Biochemist: This largely helical site on human alsin (ALS2) mixes leucines and a tyrosine with lysines, arginine and histidines. How does an antibody cover the greasy parts while accommodating the polar groups between them?

The target sequence is: GYIASLHELATTERRFYSKLSDIKSQILRPLLSLENLGTTTTVQLLQEVASRFSKLCYLIGQHGASLSSFLHGVKEARSLVILKHSSLFLDSYTEYCTSITNFLVMGGFQLLAKPAIDFLNKNQELLQDLSEVNDENTQLMEILNTLFFLPIRRLHNYAKVLLKLATCFEVASPEYQKLQDSSSCYECLALHLGRK

The starting antibody Fv is: VH: EVQLVESGAEVKKPGSSVKVSCKASGGTFSDYAISWVRQAPGQGPEWMGGIIPIFDTAKYAPKFQGRVTITADDFAGTVYMELSSLRSEDTAMYYCARESYWGDYFDYWGKGTTVTVSS VL: QSVLTQPPSVSAAPGQKVTISCSGSSSNIGDNYVSWYQQLPGTAPKLLIYDNNKRPSGIPDRFSGSKSGTSATLGITGLQTGDEANYYCGTWDSSLSAGWVFGGGTKLTVL

The predicted pose of the binder on its target:
Amino acid sequence: GYIASLHELATTERRFYSKLSDIKSQILRPLLSLENLGTTTTVQLLQEVASRFSKLCYLIGQHGASLSSFLHGVKEARSLVILKHSSLFLDSYTEYCTSITNFLVMGGFQLLAKPAIDFLNKNQELLQDLSEVNDENTQLMEILNTLFFLPIRRLHNYAKVLLKLATCFEVASPEYQKLQDSSSCYECLALHLGRK
Amino acid sequence: EVQLVESGAEVKKPGSSVKVSCKASGGTFSDYAISWVRQAPGQGPEWMGGIIPIFDTAKYAPKFQGRVTITADDFAGTVYMELSSLRSEDTAMYYCARESYWGDYFDYWGKGTTVTVSS
Amino acid sequence: QSVLTQPPSVSAAPGQKVTISCSGSSSNIGDNYVSWYQQLPGTAPKLLIYDNNKRPSGIPDRFSGSKSGTSATLGITGLQTGDEANYYCGTWDSSLSAGWVFGGGTKLTVL
């Protein structure tokens, strides 16, 4: 029901935040602390990826932390940030996906300098674990691609949870319509970003 | 370019309250953590607290807990800091500052506004 | 009192170099990234260094930062009279009263 769906949203948001937070703290920040990463253009593109990833990670963490008020009945579903400020979340995912796509089109991780490549190779087991790639023979570049496109899966999950919440309201109600419309927006974006 | 602008200077009597506003231009700040930092004459900066406007929950430094209230108005694009039970020691320059999403730093600071507490 | 400790002043001649220290603890400098701010007379603080050692766009490479253990250092080479300012370190403190902490500042005089 309603509480179960909110609990699902809160639990999965915390888990997703934990994964993004680990990627940021154990991979992105140490990588970008290296003195020689590559050409000016490559470094600028990677810095944009990191900036957009950090924004997304921060918003997801704060969203997860905010959900206790909904579980305790202090706030109603219409006040959920993924509903009330859905354009912010949708734009943040779009900006991130654009940044990683731009980076990869220009050559991506293959163009990083040797110290950066060595750092990534040293951490390949961690990268594989974070990306949930099961094949131990998967190449580093494929692991990195899988890892940095994980956020698109989360959009599908938002769409699903919003539909579950919608079923807790009368079909003719404003709450049902808002939840269903928002679910459609998240699903549409997920399909759009997936085709890229 | 992002610019943060605080409200005008205030002169207040001891025991009263002051409410200072901060507004961004050249960008949005409703999804950023916006902090209030004060600086007494000849002293270093002192963090008072902050808020992320869309999440409706402020965090406060322990020294100011109970005297400071930080709020936001998403529609107006404005963050407010209200400091109560003013003392002469509260005479300072008050800044709003925007935290970076990336790391532990403030990427933009307002020009600051003076609050003077005198009888 | 400031949570992070800085020397109150340093001085050097134009063209020389100077370092400014910032001492903290494991819950702040030890576990978190350090930033440095320049405050010219009569102005607001301005970001000078982030992530311990990175310069934002527009900051010349004669400004540098480093961190070791629970201490951070700002280095300035090729001193200019325009560098005369107060310099502050700042970081997050993860302890029970978690929040931002700053140094008391270091006044740089260029003689």

Structural biologist: All structures and binding effects here are computed, and none has been tested experimentally. Numbering runs sequentially along each chain, without an antibody scheme.

Initially, heavy Trp102 lies against alsin's Lys24, Leu28, Arg29, Leu32 and Ala50, and heavy Tyr101 against its Ser54, Lys55 and Tyr58. Heavy Ile52, Ile54 and Phe55 cover an adjoining patch. Salt bridges join heavy Asp31 to target Lys55 and light Asp51 to target Arg29. This design is our first template.

Biochemist: Is binding gained or reduced with heavy Gly50→Tyr, heavy Lys59→Glu and light Trp100→Tyr?

Structural biologist: Neither; predicted binding is about unchanged. None of these positions holds a lasting contact with alsin before or after, which may explain why such different side chains are tolerated. The template stays.

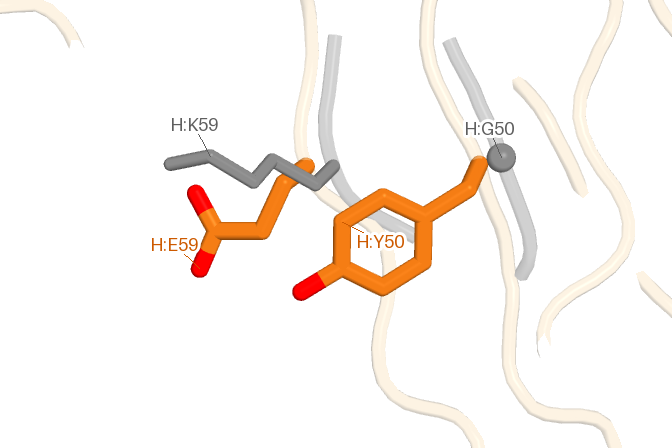
Heavy Gly50→Tyr and Lys59→Glu, with old side chains gray and new ones orange; target residues, blue in close-ups, are too distant to appear here. In every panel, a dashed line is a polar contact in that particular model; the text counts only contacts that most of the models share.

Biochemist: How would heavy Phe55→Gln with heavy Trp102→Asp change the interaction?

Structural biologist: It is predicted to weaken it greatly, so neither is kept. Heavy Phe55 had rested on target Gln62, His63 and Val81, and heavy Trp102 on the patch around target Leu28. The variant cannot be placed reliably, so its contacts are unknown. Losing aromatic surface plausibly does the damage, but the substitutions' effects cannot be separated.

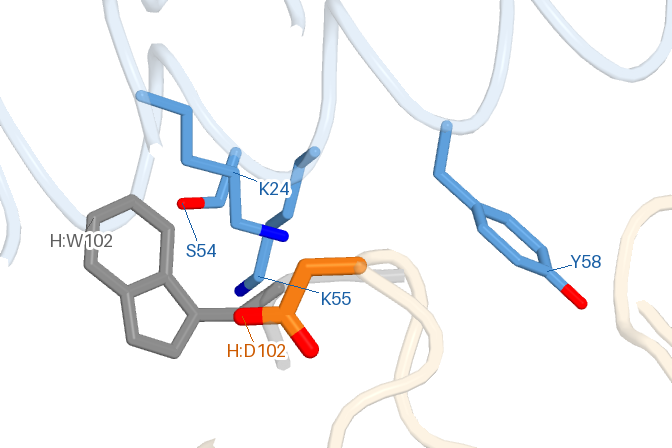
Heavy Trp102→Asp, with the old binder overlaid on the new pose, near target Lys24, Ser54, Lys55 and Tyr58.

Biochemist: Do light Lys54→Trp and light Trp100→Tyr improve complementarity?

Structural biologist: No, modelled binding is much the same, and the template stands. In CDR-L2, the lysine hydrogen-bonds to the backbone of target Leu32 and leans on Ser33, whereas tryptophan only grazes target Leu32 and Leu34. That hydrogen bond therefore seems dispensable. Light 100 still makes no steady contact.

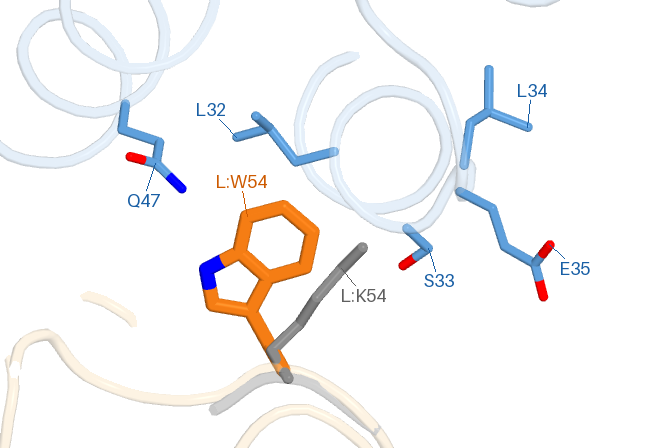
Light Lys54→Trp beside target Leu32, Ser33 and Leu34.

Biochemist: Does the variant with heavy Asp56→Gly, heavy Lys59→Glu and light Trp100→Tyr outperform the template?

Structural biologist: No, its predicted performance is on par, so it is set aside. Of these previously unengaged positions, only heavy Gly56 reaches alsin, brushing Glu76 and Arg78. Target Lys84 also gains a salt bridge to heavy Asp74 and packing from heavy Phe75, without evident net benefit.

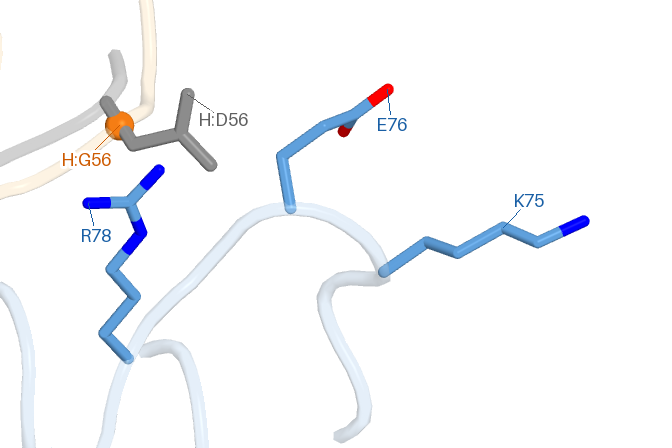
Heavy Asp56→Gly near target Lys75, Glu76 and Arg78.

Biochemist: Is binding gained or reduced with heavy Thr57→Glu and light Trp100→Tyr?

Structural biologist: Gained, slightly, in the prediction, and both enter the template. The threonine in CDR-H2 had no stable partner, while glutamate just reaches target Ser69. Light 100 remains unengaged. An added negative charge may suit this basic site, but the contacts hardly explain the gain.

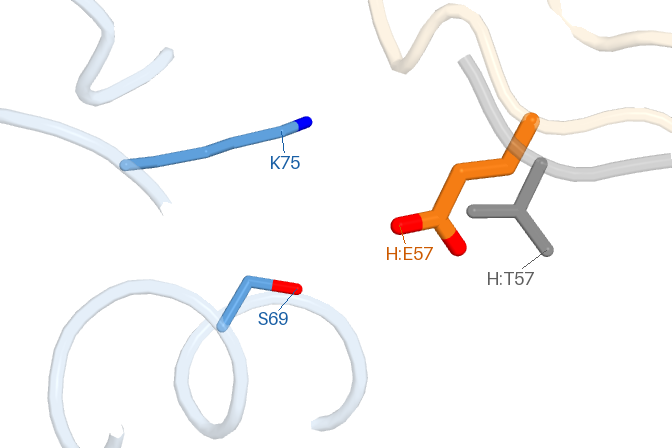
Heavy Thr57→Glu near target Ser69 and Lys75.

Biochemist: How would heavy Ser30→Arg change the interaction?

Structural biologist: It likely wouldn't, according to the model, so the template keeps serine. That short CDR-H1 side chain has no regular contact. Arginine reaches far enough to hydrogen-bond with target His85 and lie against Leu88, but the cost of ordering a flexible side chain may offset this.

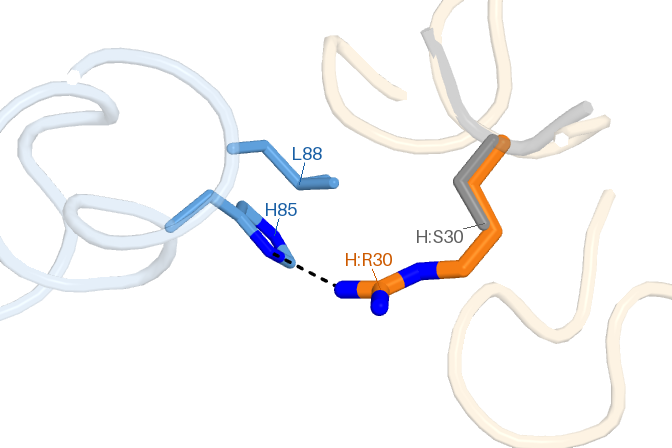
Heavy Ser30→Arg beside target His85 and Leu88.

Biochemist: Does light Asp51→Trp improve the fit?

Structural biologist: No, computed binding is essentially unchanged, and aspartate stays. Its salt bridge with target Arg29 gives way to packing on the same arginine. Heavy Asp31 gains contact with target Leu59 as heavy Phe55 loses it, and heavy Tyr101 and Trp102 lose backbone hydrogen bonds to target Lys24. Aromatic rings pair well with arginine, which may compensate.

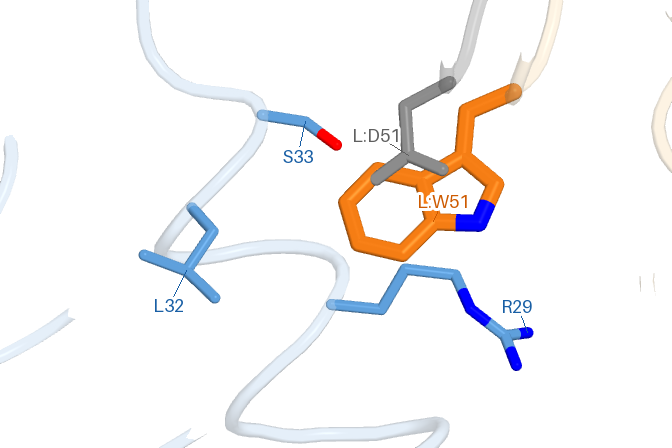
Light Asp51→Trp beside target Arg29, Leu32 and Ser33.

Biochemist: Is it correct that heavy Ile54→Leu with heavy Glu57→Thr outperforms the template?

Structural biologist: No, it is predicted to underperform slightly and is dropped. Leucine keeps the isoleucine's contacts with target Val81 and His85 and adds Leu88, while threonine loses the glancing contact with target Ser69. Either the altered branching or the lost charge could be responsible.

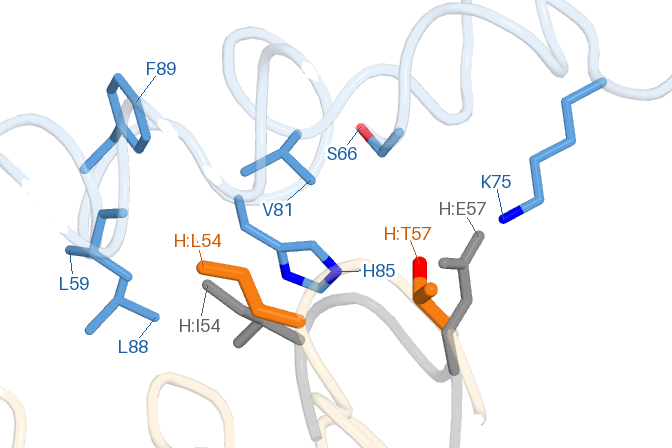
Heavy Ile54→Leu and Glu57→Thr with target Ser66, Lys75, Val81, His85 and Leu88.

Biochemist: Is binding gained or reduced with heavy Asp31→Glu and light Lys54→Arg?

Structural biologist: Predicted binding is gained, and both join the template. Glutamate keeps the salt bridge to target Lys55 and adds packing on Leu88, plausibly through its extra methylene. Light Arg54 rests on target Leu32, giving up the lysine's hydrogen bonds to the Leu32 and Ser33 backbone and its packing on Ser33. Heavy Phe55 also loses target Leu59. This round cannot credit either substitution alone.

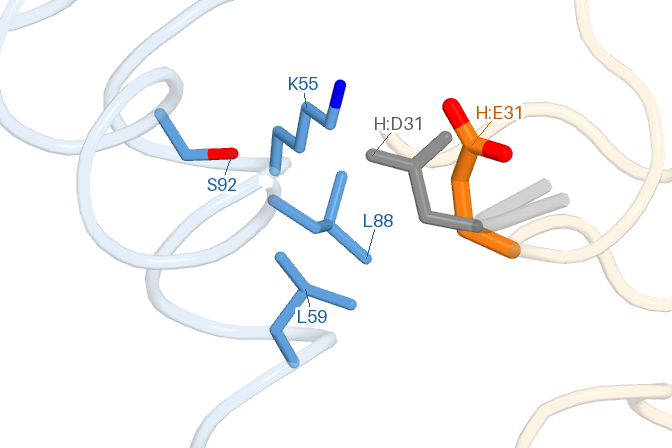
Heavy Asp31→Glu among target Lys55, Leu59, Leu88 and Ser92.

Biochemist: How would heavy Trp102→Glu change the interaction?

Structural biologist: It is expected to weaken it, so tryptophan stays. This CDR-H3 residue spans target Lys24, Leu28, Arg29, Leu32, Ala50 and Ser54, whereas glutamate engages only target Ser51, through packing and a backbone hydrogen bond. Heavy Tyr101 loses its hydrogen bond to target Ser54, and new light-chain contacts with target Ser33 don't make up the difference. A carboxylate is probably poor cover for this largely nonpolar patch.

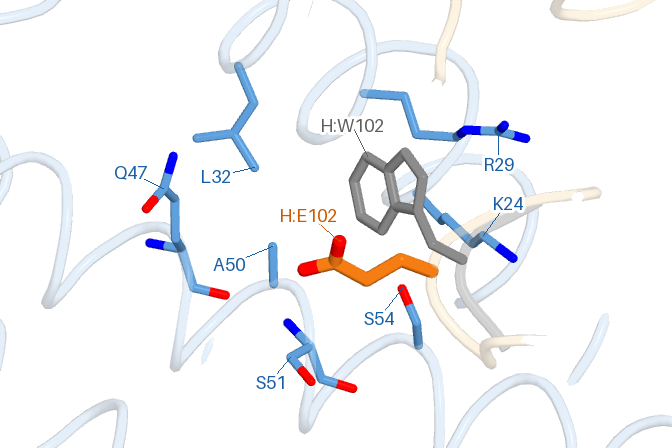
Heavy Trp102→Glu among target Lys24, Arg29, Leu32, Ala50 and Ser51.

Biochemist: Do heavy Glu31→Asp and heavy Glu57→Thr improve complementarity?

Structural biologist: No, predicted binding is about level, and the template holds. Aspartate preserves both the bridge to target Lys55 and the packing on Leu88. Heavy 57 goes from resting on target Ser66 to skimming Gln62. Neither glutamate appears essential in this setting.

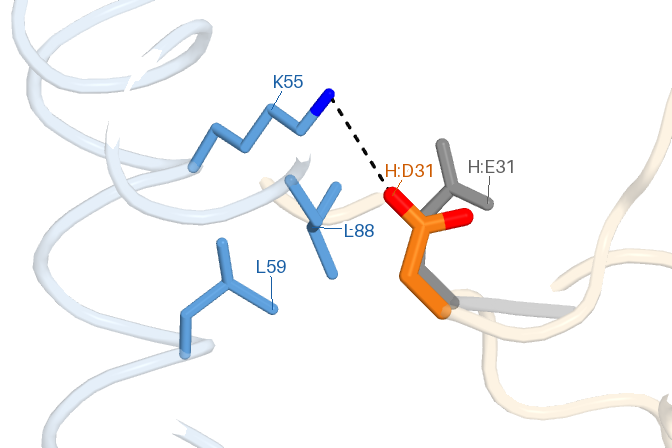
Heavy Glu31→Asp beside target Lys55, Leu59 and Leu88.

Biochemist: Does heavy Glu31→Asp paired with heavy Asp56→Gly outperform the template?

Structural biologist: No, it underperforms in the prediction and is discarded. Heavy 31 keeps the same partners, while heavy 56 loses a faint contact with target Lys75. Glycine removes a charge and may loosen the loop, yet each substitution was tolerated in another combination, so the cause is unclear.

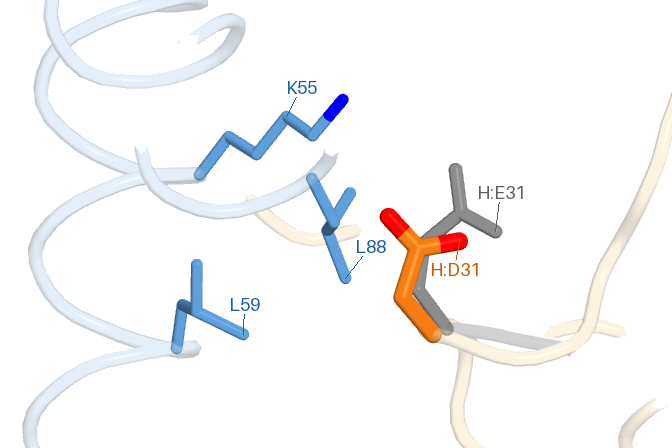
Heavy Glu31→Asp with target Lys55, Leu59 and Leu88.

Biochemist: Is binding gained or reduced with heavy Ser30→Arg and heavy Glu31→Asp?

Structural biologist: Reduced, as modelled, so the template is unchanged. Arginine adds a hydrogen bond to target His85, and aspartate retains target Lys55 and Leu88. Heavy Ala33, Ile54 and Phe55 gain packing, while heavy Tyr101 and Trp102 lose contacts with target Ser54. These mixed changes offer no clear explanation.

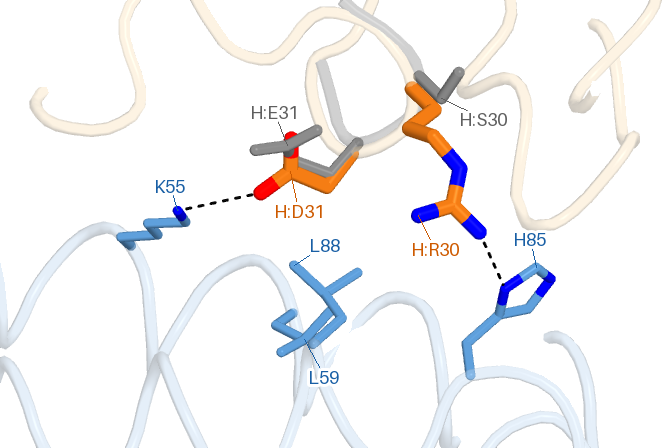
Heavy Ser30→Arg and Glu31→Asp near target Lys55, Leu59, His85 and Leu88.

Biochemist: How would light Asn53→Lys change the interaction?

Structural biologist: The prediction is that it would weaken it, so asparagine stays. Where asparagine merely brushes target Ser33, lysine hydrogen-bonds to that residue's backbone and forms a salt bridge with target Glu35. Heavy Glu31 and Ala33 gain packing, but heavy Tyr101 and Trp102 again lose contacts with target Ser54. Perhaps the new polar bonds don't repay the cost of stripping water from lysine.

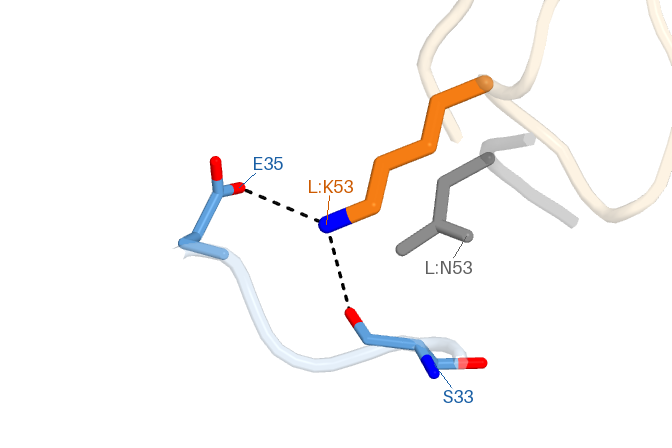
Light Asn53→Lys beside target Ser33 and Glu35.

Biochemist: Does heavy Ser30→Arg alone improve complementarity on this template?

Structural biologist: Yes, predicted binding improves slightly, and arginine is kept. It hydrogen-bonds to target His85, where serine had no partner. The same contacts with target Ser54 disappear here too, so their loss alone cannot explain the earlier setbacks. This variant differs from the poorer Arg30 and Asp31 pairing only at heavy 31, suggesting that arginine benefits from a neighbouring glutamate. That also fits its neutral result in the earlier round with heavy Asp31.

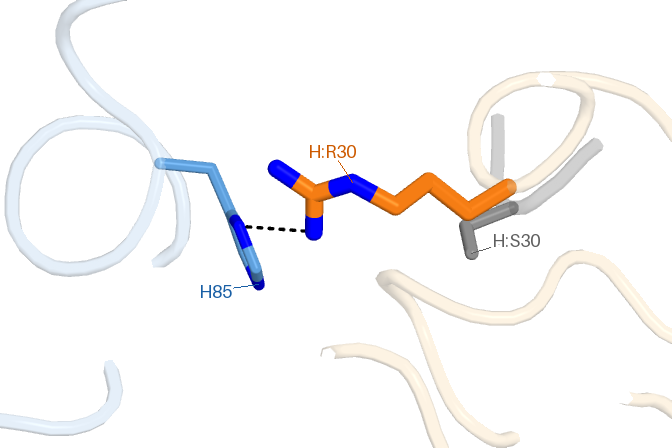
Heavy Ser30→Arg beside target His85.

Biochemist: Which design comes out best overall?

Structural biologist: The one carrying heavy Ser30→Arg, Asp31→Glu and Thr57→Glu, with light Lys54→Arg and Trp100→Tyr. It is predicted to bind far better than the start, with moderate confidence in the modelled interface.

Its sequence is: VH: EVQLVESGAEVKKPGSSVKVSCKASGGTFREYAISWVRQAPGQGPEWMGGIIPIFDEAKYAPKFQGRVTITADDFAGTVYMELSSLRSEDTAMYYCARESYWGDYFDYWGKGTTVTVSS VL: QSVLTQPPSVSAAPGQKVTISCSGSSSNIGDNYVSWYQQLPGTAPKLLIYDNNRRPSGIPDRFSGSKSGTSATLGITGLQTGDEANYYCGTWDSSLSAGYVFGGGTKLTVL

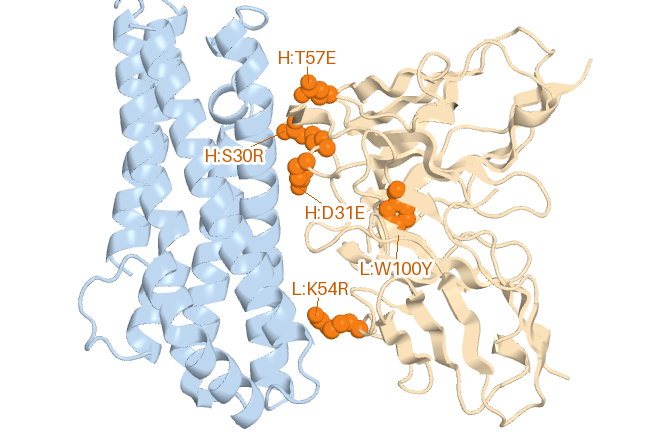
The final complex, with alsin pale blue, the antibody pale orange and side chains that differ from the start as orange spheres.

Biochemist: What does this target want from a binder?

Structural biologist: The predictions favor a large aromatic at heavy 102, covering target Leu28, Arg29, Leu32 and Ala50. Heavy Tyr101, Ile52, Ile54 and Phe55 extend the packing across target Tyr58, Gln62, Val81 and Leu88, though none was varied alone.

Around that core, they favor an acid at heavy 31 for target Lys55, preferably glutamate when heavy Arg30 reaches target His85. Framework heavy Asp74 adds a bridge to target Lys84. Target Arg29 accepts either aspartate or tryptophan at light 51, light 54 tolerates several large side chains, and the case for heavy Glu57 is modest.

They disfavor acids at heavy 102, lysine at light 53, and heavy Asp31 combined with Arg30 or Gly56 in the later template. An added hydrogen bond or salt bridge is not enough by itself to expect tighter binding here.